Side-chain replacements in a minibinder against SUMO

The target is the small ubiquitin-related modifier (SUMO) from Mesangiospermae.

Target sequence: MEKRGVRLQQQNRVPENCVDRSKNMSANDEDKKPAGDHINLKVKGQDGNEVFFRIKRSTQLKKLMNAYCDRQSVEINSIAFLFDGRRLRAEQTPDELEMEEGDEIDAMLHQTGGGIGF

Starting binder sequence: PSIMEMVLRLMQDYDVFMVSLRREDGRYVIELGYIDDNGKIPKRELFEIKEAREFELVRNRILEFLRKYNQ

In silico complex, binder last:
Amino acid sequence: MEKRGVRLQQQNRVPENCVDRSKNMSANDEDKKPAGDHINLKVKGQDGNEVFFRIKRSTQLKKLMNAYCDRQSVEINSIAFLFDGRRLRAEQTPDELEMEEGDEIDAMLHQTGGGIGF
Amino acid sequence: PSIMEMVLRLMQDYDVFMVSLRREDGRYVIELGYIDDNGKIPKRELFEIKEAREFELVRNRILEFLRKYNQ
Repeated sequence: MEKRGVRLQQQNRVPENCVDRSKNMSANDEDKKPAGDHINLKVKGQDGNEVFFRIKRSTQLKKLMNAYCDRQSVEINSIAFLFDGRRLRAEQTPDELEMEEGDEIDAMLHQTGGGIGF
Repeated sequence: PSIMEMVLRLMQDYDVFMVSLRREDGRYVIELGYIDDNGKIPKRELFEIKEAREFELVRNRILEFLRKYNQ
């Protein structure tokens, strides 16, 4: 009784291959973009600092938010991250928000130390 | 292609990284950071070139950094 686990029968499922490049032969390659499961997002700070993050579209934005705050040496709760004017939540993903390559996230301090204290 | 486009193209086979580009003292400074599972950046490296056509001078070092922290 053979396990036909796809991995048994298929050689080389090295998860590697970008499948097929074109089911359609209409073939104009302006769609030559990076691999589709990753996205580059720009985070733009109020101080003019711009940082790009490359993450999977399925990665929770918490990772991006934590990394930005680590680089800026600030606490995670001191920054509001906005996309199209909407506040982002840490558990959201780029896929969930339908973000596109090169999209911009605004990082806004709740005022320099004062705004968060209310 | 711009410097940032060239870096992002090298990164397309790798997972989660941070990159920024700035100009300092007549040079471009590329900052690359590995992001761990907790969202910390335990490793950062700077690569400096004078102009975009010098990108090949740092390309292999950028790739070494990316490969070193590739899972």

All structures and outcomes described here are computed predictions, not measurements.

1. Q: The starting design is the first template, meaning the best design so far. Its Lys43 and Ile49, both in the third strand, make no steady contact with the target. What do K43G and I49L do? A: The variant is about level by the score, so the template stays. Neither new residue engages the target, which probably explains the tolerance.

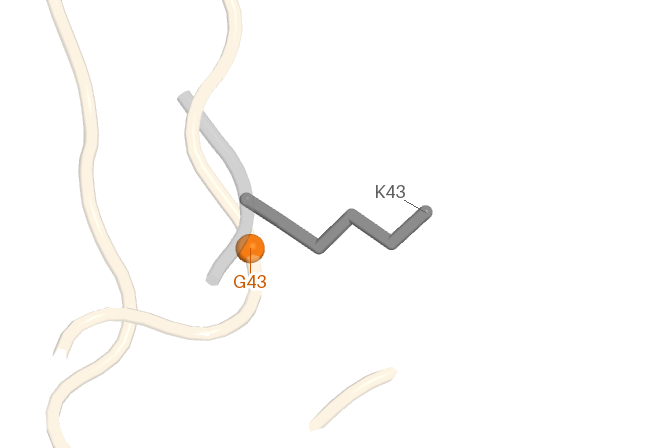
The binder's K43G, with the old side chain gray and the new residue orange; target residues, blue in close-ups, are too distant to appear. Dashes in these pictures mark polar contacts in a single prediction; the text counts only contacts that most of the models share.

2. Q: Met18, in the binder's first strand, rests against the target's Val51, Phe53 and Arg71. How does M18S fare? A: It is far inferior by the score and is dropped. Of those partners, serine reaches only Phe53. A small polar side chain probably cannot cover this largely nonpolar patch as the long, flexible methionine does.

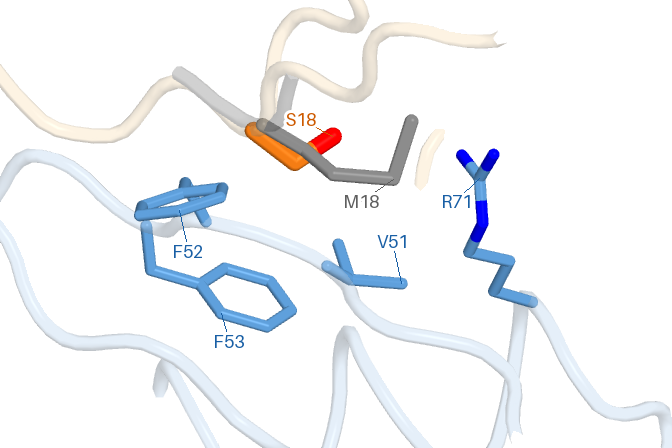
M18S beside the target's Val51, Phe52, Phe53 and Arg71.

3. Q: Ile35, in the binder's second strand, lies against the target's Phe53, Lys63 and Ala67. What follows from I35K? A: By the score, the result is far inferior, and the template keeps isoleucine. The new lysine touches only the target's Lys63, bringing positive charges together. Binder Val16 also loses its packing against target Ile55 and Lys63, and binder Met11 its backbone hydrogen bond to target Arg54. Repulsion and lost hydrophobic contact are the likely causes.

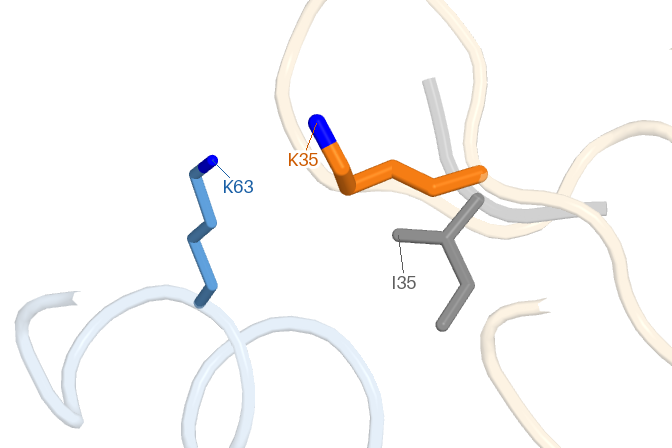
I35K near the target's Lys63, with the old binder laid onto the new pose.

4. Q: Binder Phe17 pairs its backbone with that of target Arg54, while binder Met18 covers target Val51, Phe53 and Arg71. What happens with F17Y and M18V? A: This pair is far inferior by the score and is set aside. Tyr17 keeps the backbone bond, but Val18 retains only the target's Phe53, and binder Asn38 loses its backbone hydrogen bond to target Asn66. Valine's short reach is a plausible cause, although neither replacement is tested alone.

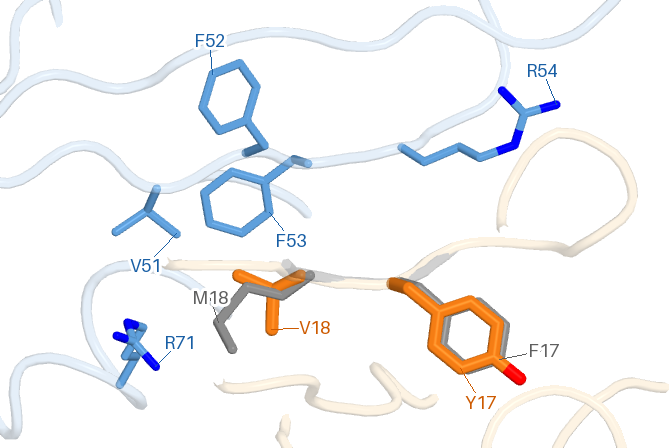
M18V and F17Y with the target's Val51, Phe52, Phe53, Arg54 and Arg71.

5. Q: The binder's loop residue Asp15 hydrogen-bonds to target His38, and its first-strand Ser20 touches target Val51. How do D15S and S20N compare with the template? A: The variant is superior by the score and becomes the template. Ser15 now leans against the target's His38, while Asn20 hydrogen-bonds to the target's Glu50 backbone and to Arg71, which it also lies against. Binder Arg44 ends up near that same arginine. Asparagine's amide can both donate and accept hydrogen bonds and reaches farther than serine's hydroxyl, which may explain the gain, but the two replacements cannot be credited separately.

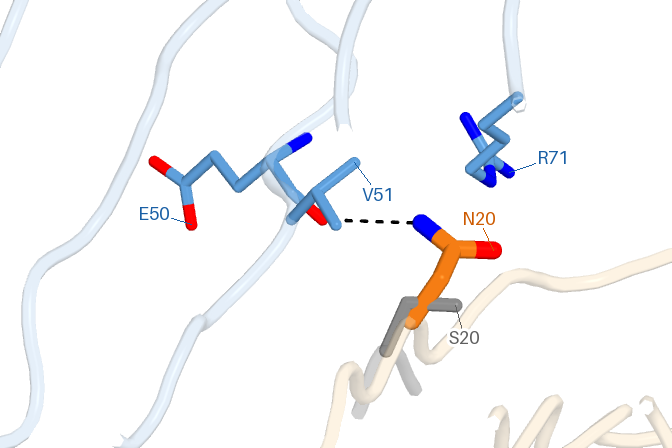
S20N with the target's Glu50, Val51 and Arg71.

6. Q: Asp13, in a binder loop, has no lasting target contact, and binder Arg44, in the third strand, sits near the like-charged target Arg71. What comes of D13S with R44F? A: The combination is inferior by the score and is not kept. Neither new residue holds a target contact. Removing a like-charge pairing might be expected to help, so the contacts do not explain this result.

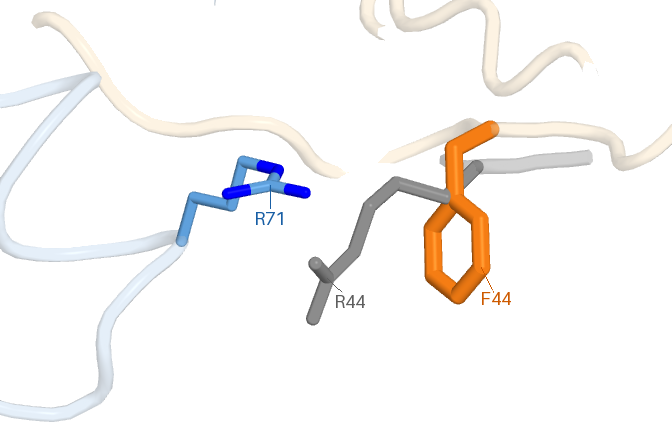
R44F near the target's Arg71.

7. Q: Binder Met18 touches the target's positively charged Arg71 as well as its Val51 and Phe53. What does M18E do? A: It proves far inferior by the score, so methionine stays. Glutamate reaches the same residues and adds a salt bridge to Arg71, but binder Lys40 and Ile41 lose their contacts with target Asp70. Burying a charge beside nonpolar groups probably costs more than the salt bridge returns, suggesting that this position needs hydrophobic character as well as length.

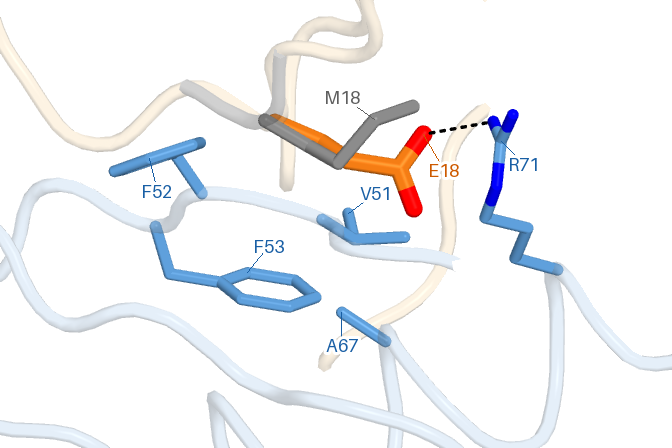
M18E among the target's Val51, Phe52, Phe53, Ala67 and Arg71.

8. Q: Gly39, in a binder loop, shares a backbone hydrogen bond with Ala67 of the target's helix. What is the effect of G39I? A: The replacement is far inferior by the score and is discarded. Ile39 touches target Asn66 instead of making that bond. Binder Lys40 leaves target Asp70, and binder Ile41 leaves both Asp70 and Ala67. New packing, of binder Glu31 against target Arg71 and binder Pro42 against target Asp70, apparently does not compensate. Glycine's small size and backbone freedom probably let the loop settle against the helix.

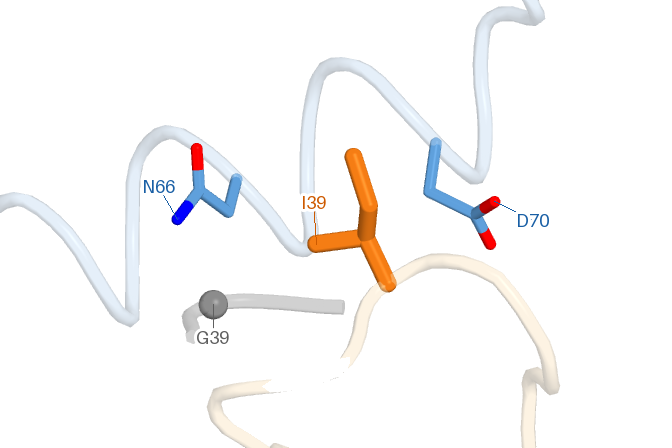
G39I by the target's Asn66 and Asp70, with the old binder laid onto the new pose.

9. Q: Met4, in the binder's first helix, touches target Phe52, and binder loop residue Lys40 lies against target Asp70. What about M4I and K40N? A: The score is essentially unchanged, as is the template. Ile4 still meets the target's Phe52, Asn40 only grazes its Asp70, and binder Arg44 is no longer close to target Arg71. One hydrophobic side chain seems able to stand in for another at position 4.

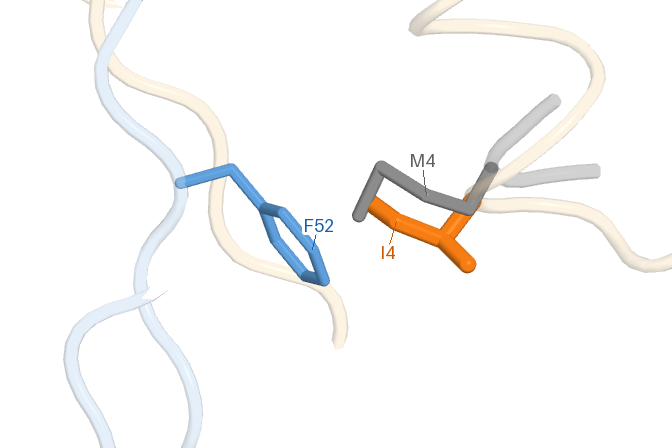
M4I against the target's Phe52.

10. Q: Binder Met4 contacts target Phe52, and binder Ser15 contacts target His38. How does M4I fare when paired with S15Y? A: The variant roughly ties with the template by the score and is not adopted. Both new residues keep their predecessors' partners. The loop evidently has room for an aromatic ring at position 15, with no clear benefit in this pairing.

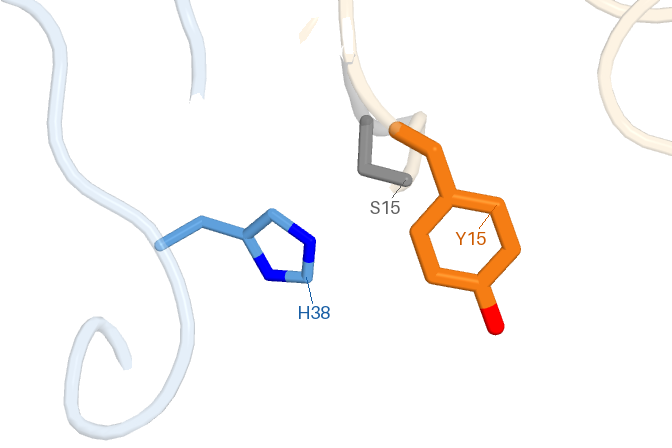
S15Y beside the target's His38.

11. Q: The binder's Glu51 lies in a loop with no regular target partner. What does E51S change? A: Little by the score, so the template stands. Serine also makes no steady contact, suggesting that the negative charge here matters little to the interface.

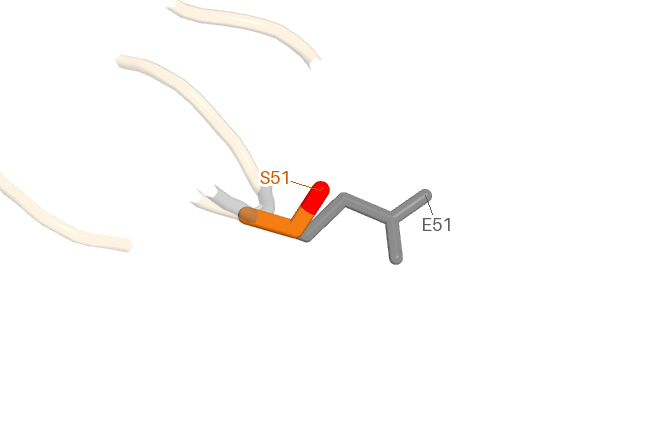
E51S, with the old binder laid onto the new pose and no target residue near enough to draw.

12. Q: Asn70, near the binder's C-terminus, has no stable contact with the target. How does N70Q compare? A: The two designs are comparable by the score, and asparagine remains. Glutamine adds a methylene group while keeping the amide, and it too finds no target partner, so a neutral result is unsurprising.

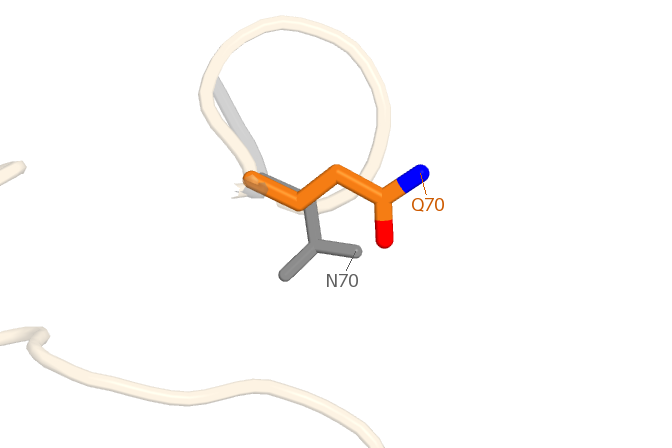
N70Q, with no target residue close enough to show.

13. Q: Binder Lys40 rests against Asp70 of the target's helix. What happens with K40R? A: It comes out about even by the score and is not carried forward. Arginine only brushes the target's Asp70, while binder Leu8 gains a contact with target Asn40. Together with the K40N variant, this suggests that close side-chain packing at binder position 40 is dispensable.

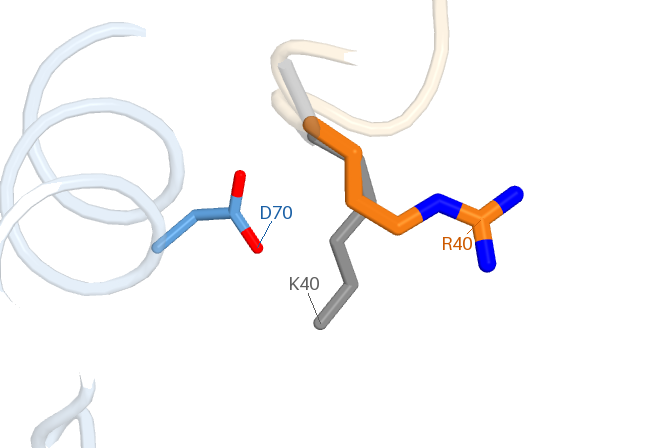
K40R near the target's Asp70.

14. Q: In the binder's first strand, Phe17 bonds to the backbone of target Arg54, and Arg22 lies near the like-charged target Arg71. What do F17M and R22H do? A: Together they are inferior by the score, and both are dropped. Met17 preserves the backbone bond, and His22 has no steady target contact, so the contacts offer no clear explanation. The phenyl ring might support the binder's own fold, but this trial does not isolate it.

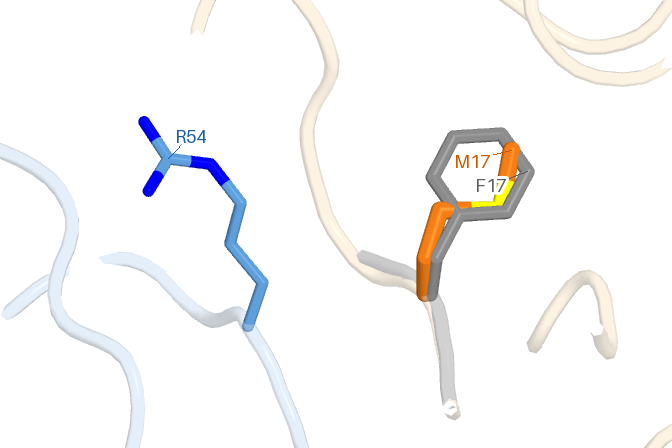
F17M with the target's Arg54.

15. Q: Met11, in the binder's first helix, lies against target Arg54 and makes a backbone hydrogen bond to it, while binder Arg44 sits near target Arg71. What results from M11F and R44K? A: The variant is on a par by the score, leaving the template in place. Phe11 keeps the packing without the hydrogen bond, and Lys44 has no lasting contact. The backbone of binder Tyr14 switches its hydrogen bond from target Arg54 to target His38. This edge of the interface appears to tolerate some rearrangement.

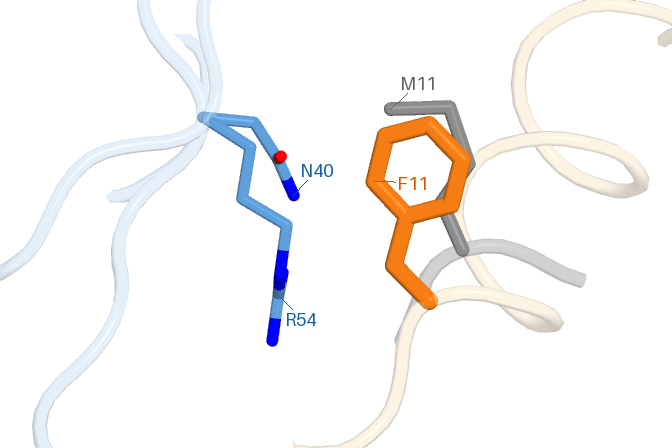
M11F with the target's Asn40 and Arg54.

16. Q: Binder Met18 covers target Val51, Phe53 and Arg71, and Glu31, in the binder's second strand, forms a salt bridge with that arginine. How do M18P and E31D fare? A: By the score they are far inferior, and neither is kept. The binder can no longer be placed reliably on the target, so no new contacts can be described. Proline lacks a backbone amide hydrogen and tends to distort strands, making it the likelier cause, though the shorter aspartate may contribute.

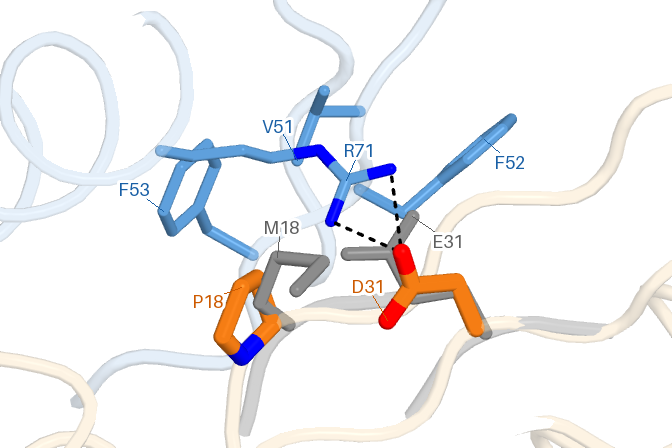
M18P and E31D with the target's Val51, Phe52, Phe53 and Arg71.

17. Q: The binder's loop residue Asp13 has no steady partner on the target. What does D13E bring? A: There is no appreciable change by the score, and the template is retained. Glutamate carries the same charge farther out but forms no lasting contact either, which probably accounts for the tie.

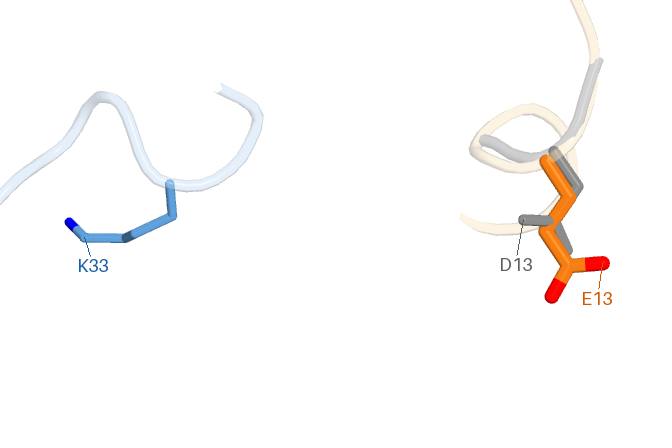
D13E with the target's Lys33.

18. Q: Binder Phe17 pairs with the backbone of target Arg54, and binder Ile35 nestles among target Phe53, Lys63 and Ala67. What is the outcome of F17A with I35E? A: The variant is far inferior by the score and is set aside. Ala17 keeps the backbone bond, but Glu35 touches only the target's Lys63. Elsewhere, binder Met11 loses its hydrogen bond to target Arg54, binder Asn20 gains contact with target Val51, and binder Arg44 no longer neighbours target Arg71. The resemblance to I35K suggests that either charge suits position 35 poorly, although losing the Phe17 ring may also matter.

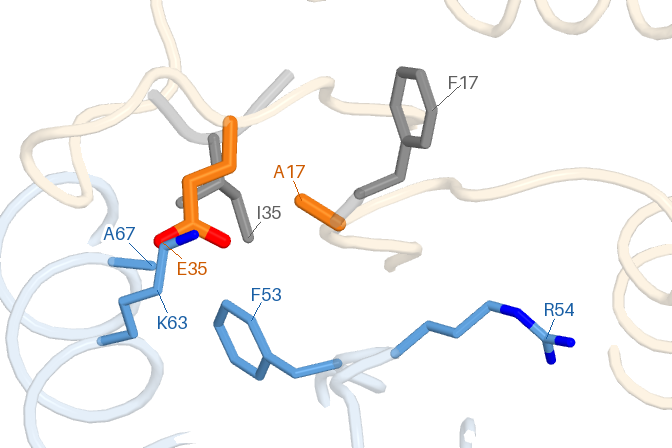
I35E and F17A with the target's Phe53, Arg54, Lys63 and Ala67.

19. Q: Val16 begins the binder's first strand and, in the template, shares a backbone hydrogen bond with target Arg54. What does V16N do? A: It is superior by the score and becomes the template. Asn16 keeps that bond and adds a hydrogen bond to target Lys63, while binder Ser15 gains contact with target Ile55. The likely advantage is that an amide oxygen can accept a hydrogen bond from lysine, which valine's side chain cannot do.

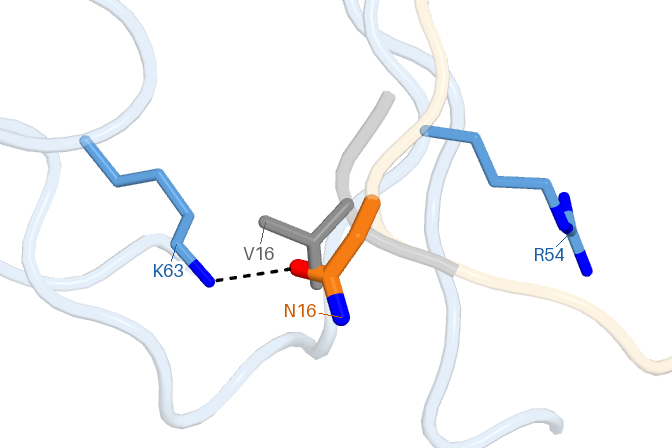
V16N with the target's Arg54 and Lys63.

The best design overall carries D15S, V16N and S20N. It is far superior to the starting design by the score, and its interface is predicted with confidence.

Final binder sequence: PSIMEMVLRLMQDYSNFMVNLRREDGRYVIELGYIDDNGKIPKRELFEIKEAREFELVRNRILEFLRKYNQ

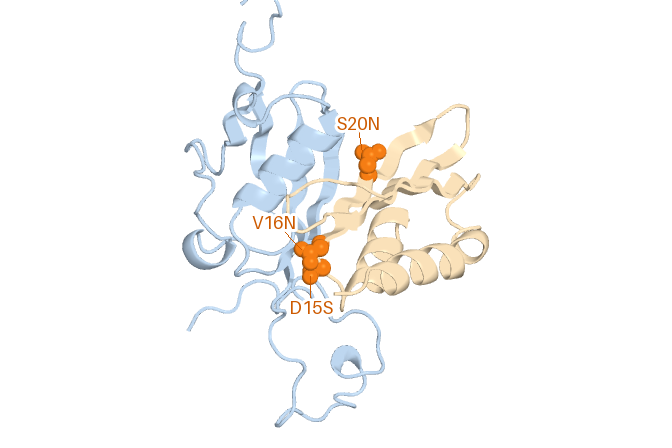
The final complex, with the target pale blue, the binder pale orange and the side chains changed by D15S, V16N and S20N as orange spheres.

For this target, the predictions favor a binder strand that pairs with the target's own, joining the backbones of binder Asn16 and Phe17 to target Arg54 and of binder Val19 to target Phe52. They favor a long, nonpolar methionine at binder position 18 and a hydrophobic isoleucine at 35, both meeting target Phe53, and glycine at 39, where the loop meets the target's helix.

Around that core, the predictions favor polar partners: binder Asn16 for target Lys63, and binder Asn20, introduced together with Ser15, for target Asn49 and the Glu50 backbone. Binder Glu31 keeps its salt bridge to target Arg71, though its value is not tested alone. Binder Phe17 seems worth keeping, since every variant that changes it is inferior, but each also carries another replacement. Binder positions 4, 11, 15 and 40 appear more permissive.

For predicted binding, the things to avoid in the binder are short or charged side chains at 18, probably proline there too, charge at 35 and bulk at 39, even when the replacement offers a salt bridge or a new contact.